Interviewer: The target is a DUF4440 domain-containing protein from Gammaproteobacteria: MDIFREIESLEMELVDPGTRKDAARLQELLSDEFLEFGSSGVVIRKSDVLDSANTPSTTTYQLSDFKFKSLGNEHILVTYRSIKSPREIAYRSSVWVKQDGRWQMLHHQSTVVT

The starting minibinder has 75 residues: MTLEETKERLKELADIYFEYKANGFKGFTNEKFHEMRRKATVLYLEFLKLKAEQGDKDDEDSLYIYLFYNGLQIL

Modelled complex:
């Protein structure tokens, strides 16, 4: 699997409801330095994501229009469009880094289309 | 609490959230976000439990509550 398709697959995994309830898997997929700037202006850290694994979610995501830029051999920028149920459209970007033989999300940001 | 009481409390939080959203989230600090999410999660779990127990069908209040809670999702 090429690197870009691997990153796309990891982004798809992160929006899966099963993954979002799996704190151990979230621990593997997120860098310890993970930071998110949410569309509300909230700042989210890895511990916030892990804490949310204790709650149910009915949110679904449809992801499309993936684009990739290599920032280096072990650093990838990915951008894409999401539809968060029922109809919230956002443009999203993530930076993935390969650390200790695995890809982890270092950064995430979303901008809601109004 | 009853299902109606649970819905009412969730709607109160949702009104506050959507007022922040309408104002570009000015003043919506990280502490306020996490406090609101904590309170909403407790109520939301009870809401889902009571809806399931009573076979309650979704109404306009339920849809408003879903939209609100989805807005508090992170990542």
């Amino acid at each position: 699997m090429d690197i870009f398709r691997e990153i796309e697959s990891l982004e798809m995994e992160l929006v899966d409801p099963g993954t979002r309830k799996d704190a151990a898997r979230l621990q593997e997929l997120l860098s310890d330095e993970f930071l998110e700037f949410g569309s509300s202006g909230v700042v989210i850290r890895k511990s916030d994501v892990l804490d949310s694994a204790n709650t149910p979610s009915t949110t679904t995501y449809q992801l499309s229009d993936f684009k990739f830029k290599s920032l280096g051999n072990e650093h990838i920028l990915v951008t894409y469009r999401s539809i968060k149920s029922p109809r919230e459209i956002a443009y999203r970007s993530s930076v993935w880094v390969k650390q200790d033989g695995r890809w982890q999300m270092l950064h995430h940001q979303s901008t809601v289309v109004t | 609490m009853t299902l109606e009481e649970t819905k009412e409390r969730l709607k109160e939080l949702a009104d506050i959230y959507f007022e922040y959203k309408a104002n570009g989230f000015k003043g919506f600090t990280n502490e306020k976000f996490h406090e609101m999410r904590r309170k909403a999660t407790v109520l939301y779990l009870e809401f889902l439990k009571l809806k399931a127990e009573q076979g309650d069908k979704d109404d306009e209040d339920s849809l408003y509550i879903y939209l609100f809670y989805n807005g508090l999702q992170i990542l």

Where do they meet?

Designer: The binder's second helix runs along the target from V42 to T58, its third helix meets target T59 and K84 to P86, and its tail sits by target R20 and V49. All structures and binding outcomes here are computed predictions, not measurements.

Interviewer: Sum up what Y69L/N70Q does to binding.

Designer: In the third helix, Y69 grazes target T55 and P56, while N70 hydrogen-bonds to target T59, K84 and S85. Predicted binding is reduced. No reliable pose emerges. Glutamine may be too long for those bonds, but either mutation could be responsible.

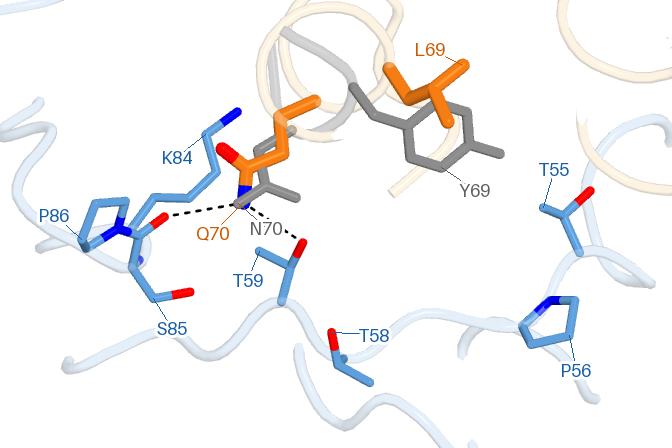
Y69L/N70Q near target P56, T59 and S85, with old side chains gray, new ones orange and target residues blue. Dashes in these pictures mark polar contacts in a single prediction; only those that persist from model to model count as bonds in the text.

Interviewer: How do you rate Y69N/L75K?

Designer: Besides Y69, this changes the terminal leucine, which rests against target R20, F34 and V49. Most likely harmful to predicted binding. The binder's placement becomes uncertain, perhaps because lysine suits that largely nonpolar patch poorly, though Y69N may contribute.

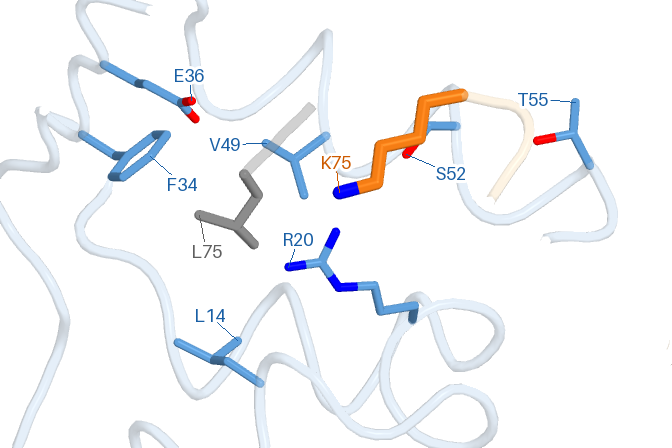
L75K laid onto the earlier pose, near target R20, F34 and V49.

Interviewer: Should I prioritize F25I?

Designer: F25, in a binder loop, lies against target S40. No, predicted binding falls. The candidate has no convincing pose; a branched side chain may not replace the flat ring.

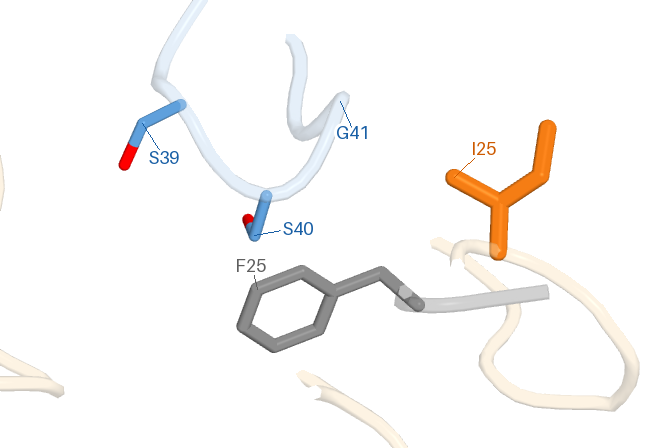
F25I laid onto the earlier pose, beside target S39, S40 and G41.

Interviewer: Is R37E a poorer or better binder than the incumbent?

Designer: R37, in the second helix, only brushes target S52. The candidate is predicted to be far poorer, with no dependable pose. That light contact doesn't explain so large a drop, though repulsion from nearby target aspartates might.

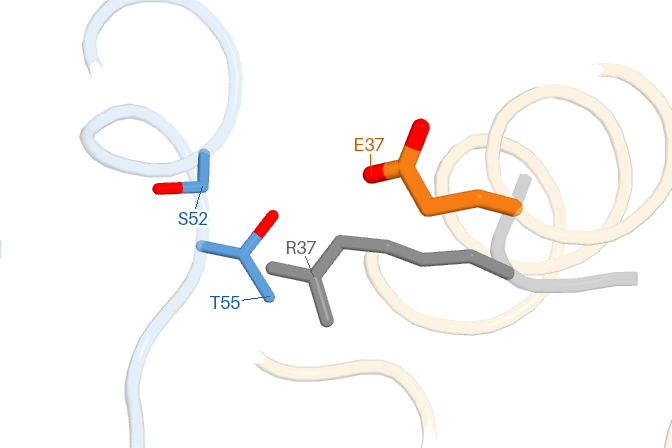
R37E beside target S52 and T55.

Interviewer: F28N: good idea or bad?

Designer: This loop residue also leans on target S40. Bad idea, as modelled binding drops. Asparagine makes no lasting contact, and a new salt bridge from binder R37 to target D51 apparently doesn't make up for the ring.

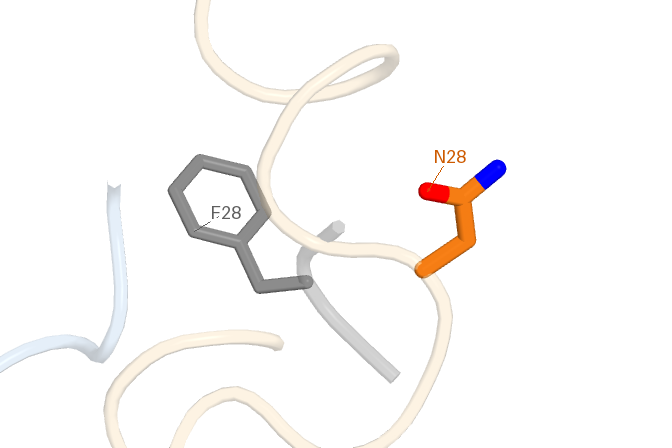
F28N, with the old binder laid onto the new pose and no target residue close enough to draw.

Interviewer: How does R37H/I74M compare with the incumbent?

Designer: R37 skims target S52, and I74 in the tail nestles against target I44, D48 and V49. The candidate is expected to bind far worse. It has no trustworthy pose, and the mutations' effects can't be separated.

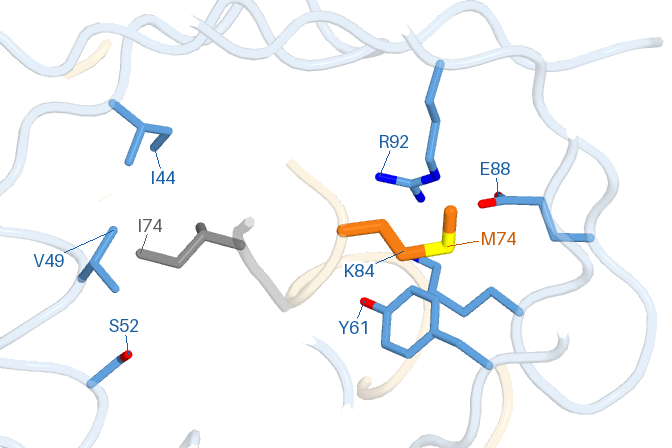
I74M laid onto the earlier pose, near target I44, V49 and S52.

Interviewer: What is the consequence of F25K?

Designer: It replaces the ring against target S40 with a flexible, charged chain. Computed binding is reduced, and the pose is unresolved. Since isoleucine also loses here, the aromatic ring probably matters.

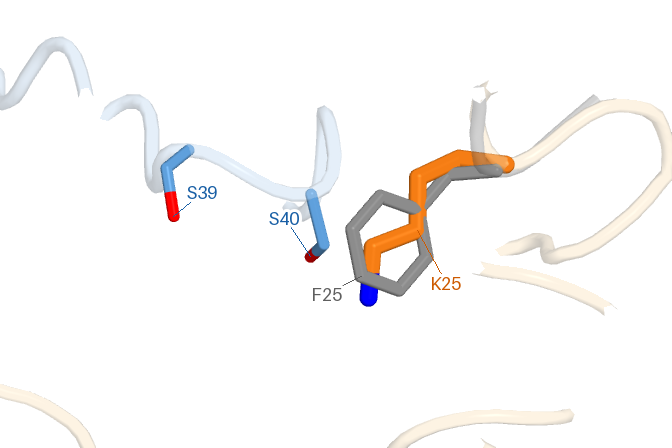
F25K laid onto the earlier pose, beside target S39 and S40.

Interviewer: Your rating for F33A/L75P?

Designer: F33, in the second helix, covers target V42, and L75's backbone hydrogen-bonds to target R20, E36 and Y61. Very harmful, by the prediction. No clear pose results. Alanine removes nonpolar bulk and proline removes a backbone hydrogen-bond donor, so either could hurt.

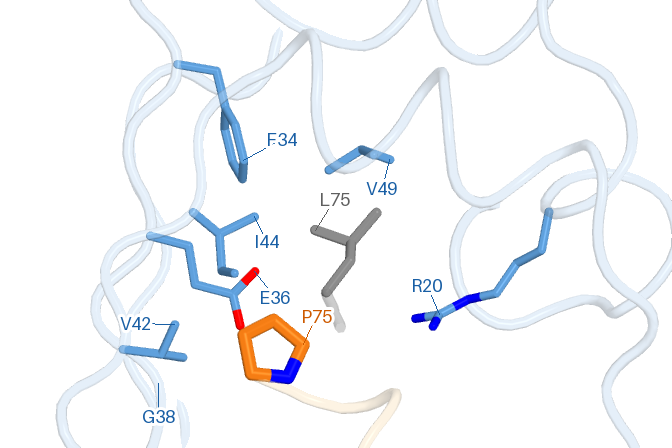
L75P laid onto the earlier pose, near target R20, F34 and E36.

Interviewer: Does N70Y deserve priority?

Designer: N70 makes those hydrogen bonds to target T59, K84 and S85. No, predicted binding falls sharply. The pose is uncertain, and tyrosine may be too bulky for this polar spot. The starting design remains the incumbent.

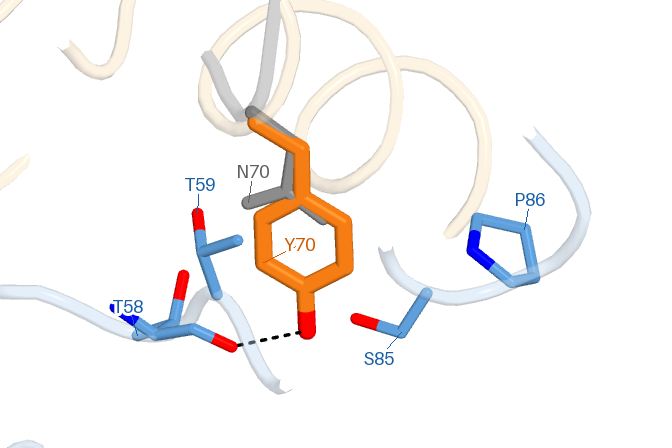
N70Y near target T58, T59, S85 and P86.

Interviewer: Is H34F poorer or better than the incumbent?

Designer: H34, in the second helix, touches target D48. The candidate is a better predicted binder and becomes the incumbent. Phenylalanine keeps that contact and adds target V42, whose nonpolar side chain probably prefers the greasier ring. Binder N30 also reaches target V42, binder R37 hydrogen-bonds to target S52, and binder L48 meets target T58.

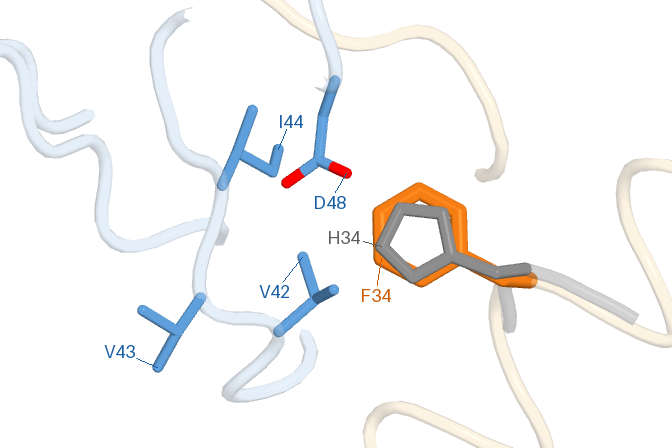
H34F beside target V42, I44 and D48.

Interviewer: Is L45A a good or bad idea?

Designer: L45, further along that helix, sits against target P56. Good idea: predicted affinity rises, so it carries forward with H34F. Alanine still touches the proline, now joined by binder Y44. Binder Y66 hydrogen-bonds to target T58's backbone and binder K21 pairs with target E88, although some packing on target T58 and K84 goes. The smaller side chain may let this target loop settle closer.

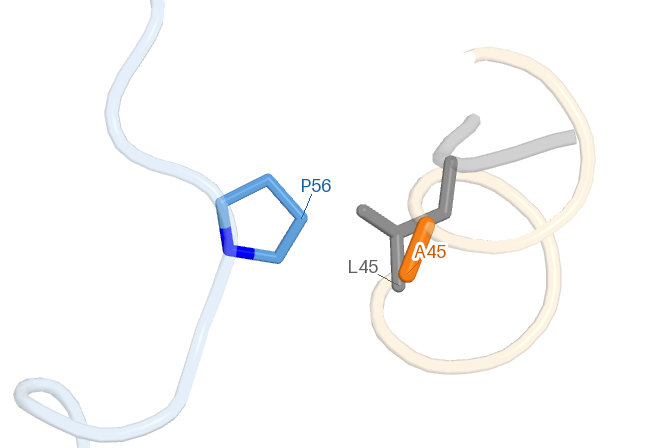
L45A beside target P56.

Interviewer: After L48V, how does the binder compare?

Designer: In the incumbent, binder L48 also contacts target P56. Modelled binding is worse. Valine only grazes target T58, and the contacts just gained by binder K21, Y44 and Y66 disappear. Leucine's longer reach and better fit to a helix may both matter.

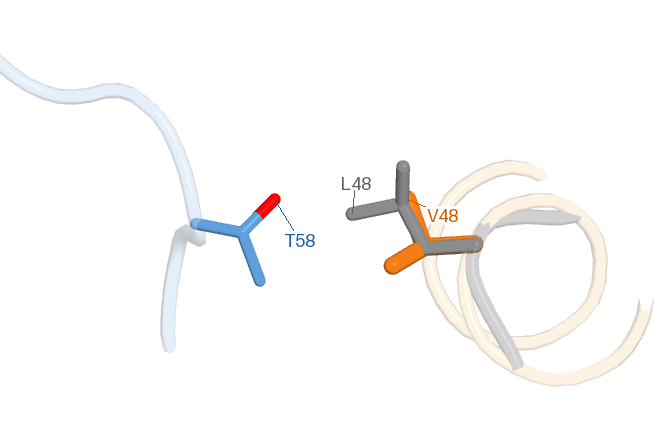
L48V near target T58, with the old binder laid onto the new pose.

Interviewer: Summarise the effect of Y69E.

Designer: Y69 now lies against target P56 and hydrogen-bonds to its backbone. Predicted binding is greatly reduced. Glutamate merely brushes target S57 and T59, and binder Y44 and A45 lose the proline too. The tyrosine probably helps hold this whole patch together.

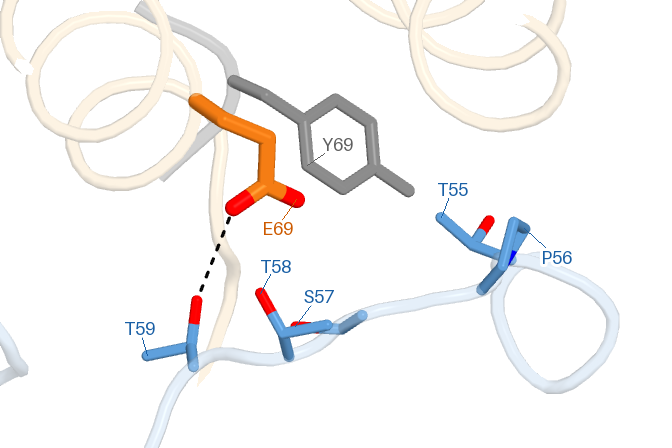
Y69E near target P56, S57 and T59.

Interviewer: How would you rate N30Y?

Designer: N30, early in the second helix, touches target V42 and V43 and hydrogen-bonds to the latter's backbone. Most likely harmful to computed binding. Tyrosine keeps target V42 but bonds to target D48 instead, while binder F34 loses target V42. The bond to the strand backbone seems more useful.

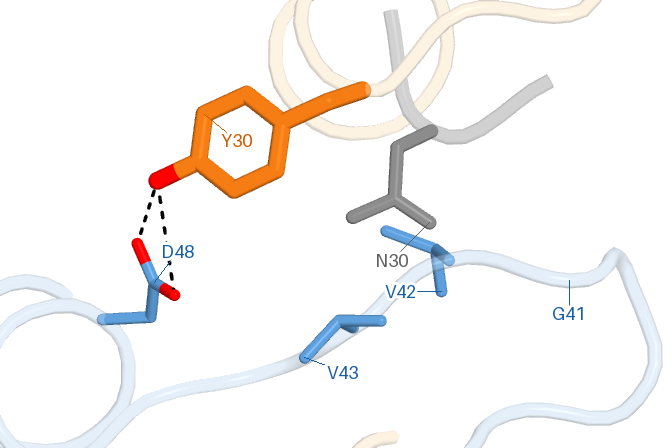
N30Y near target V42, V43 and D48.

Interviewer: Should I prioritize N70Y on the current incumbent?

Designer: Here too, N70 bonds to target T59, K84 and S85. No, expected binding falls steeply. Tyrosine spreads over those residues plus target P86 and E88, but loses the hydrogen bond to target T59 and one to target S85. Binder K21, Y44 and Y66 lose contacts too. Broader packing apparently can't replace asparagine's compact polar fit.

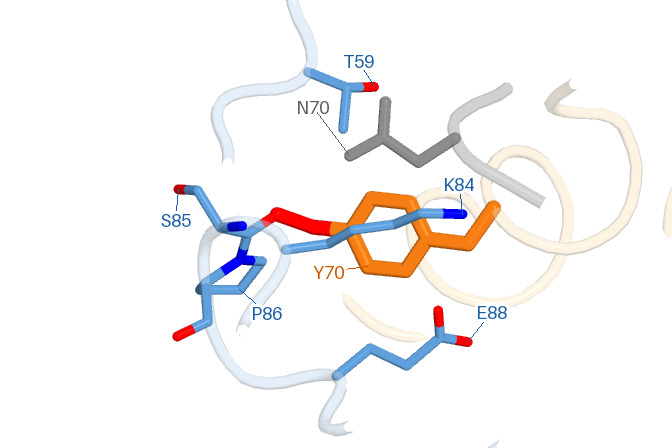
N70Y among target T59, K84, S85, P86 and E88.

Interviewer: Is L67E/I74P poorer or better than the incumbent?

Designer: L67, in the third helix, rests on target P86, and I74 on target I44, D48 and V49. It is a better predicted binder, and both mutations are kept. Glutamate retains target P86 and adds a salt bridge to target R87. Proline trades target D48 for S52, keeping the backbone bond to target R20. The second helix gains contacts with target T55, P56 and T58, while binder K21, A45 and Y66 lose contacts. Charge pairing or a stiffer tail could explain the gain, but neither mutation appears alone.

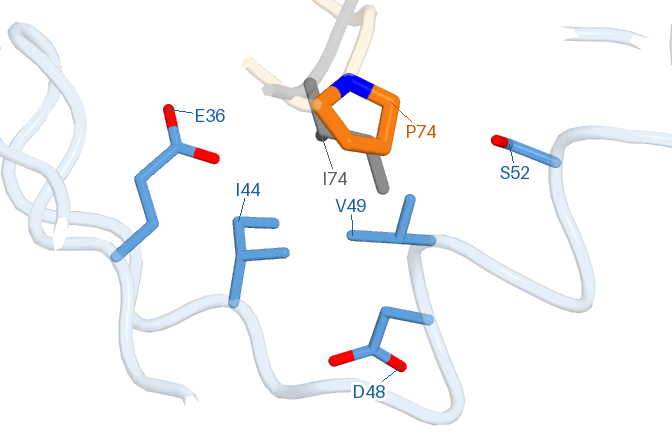
I74P near target I44, D48, V49 and S52.

Interviewer: Which design is best overall?

Designer: H34F/L45A/L67E/I74P, which has a confidently modelled interface and is predicted to bind far better than the start: MTLEETKERLKELADIYFEYKANGFKGFTNEKFFEMRRKATVLYAEFLKLKAEQGDKDDEDSLYIYEFYNGLQPL

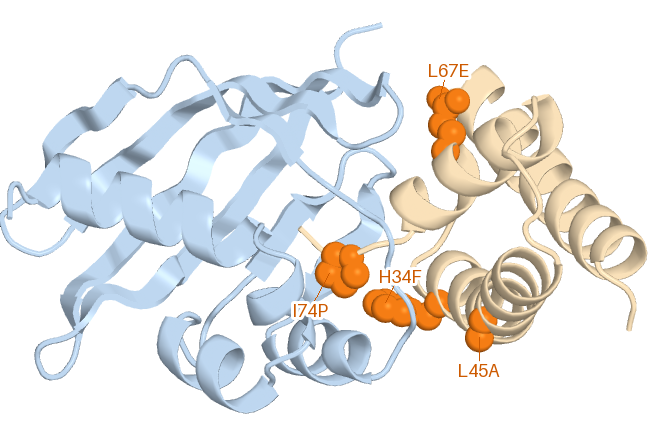
The whole final complex, with the target pale blue, the binder pale orange and the H34F/L45A/L67E/I74P side chains as orange spheres.

Interviewer: So what does this target want from a binder?

Designer: The predictions favor aromatic rings at binder positions 25 and 28 against target S40, and at 33 and 34 over target V42 and I44. They favor compact asparagines at binder 30 and 70, hydrogen-bonding to target V43 and to target T59 and S85, respectively. Around target P56 and T58, they prefer a small residue at binder 45, leucine at 48 and tyrosine at 69. Arginine suits binder 37, and the tail ends in a nonpolar leucine against target R20 and F34. Binder E67, facing target R87, and binder P74 are supported only as a pair.

They disfavor glutamate at binder 37 or 69, tyrosine at 30 or 70, valine at 48, and removing either loop ring. Changing binder F33 or L75 also looks risky, though that evidence comes only from double mutations.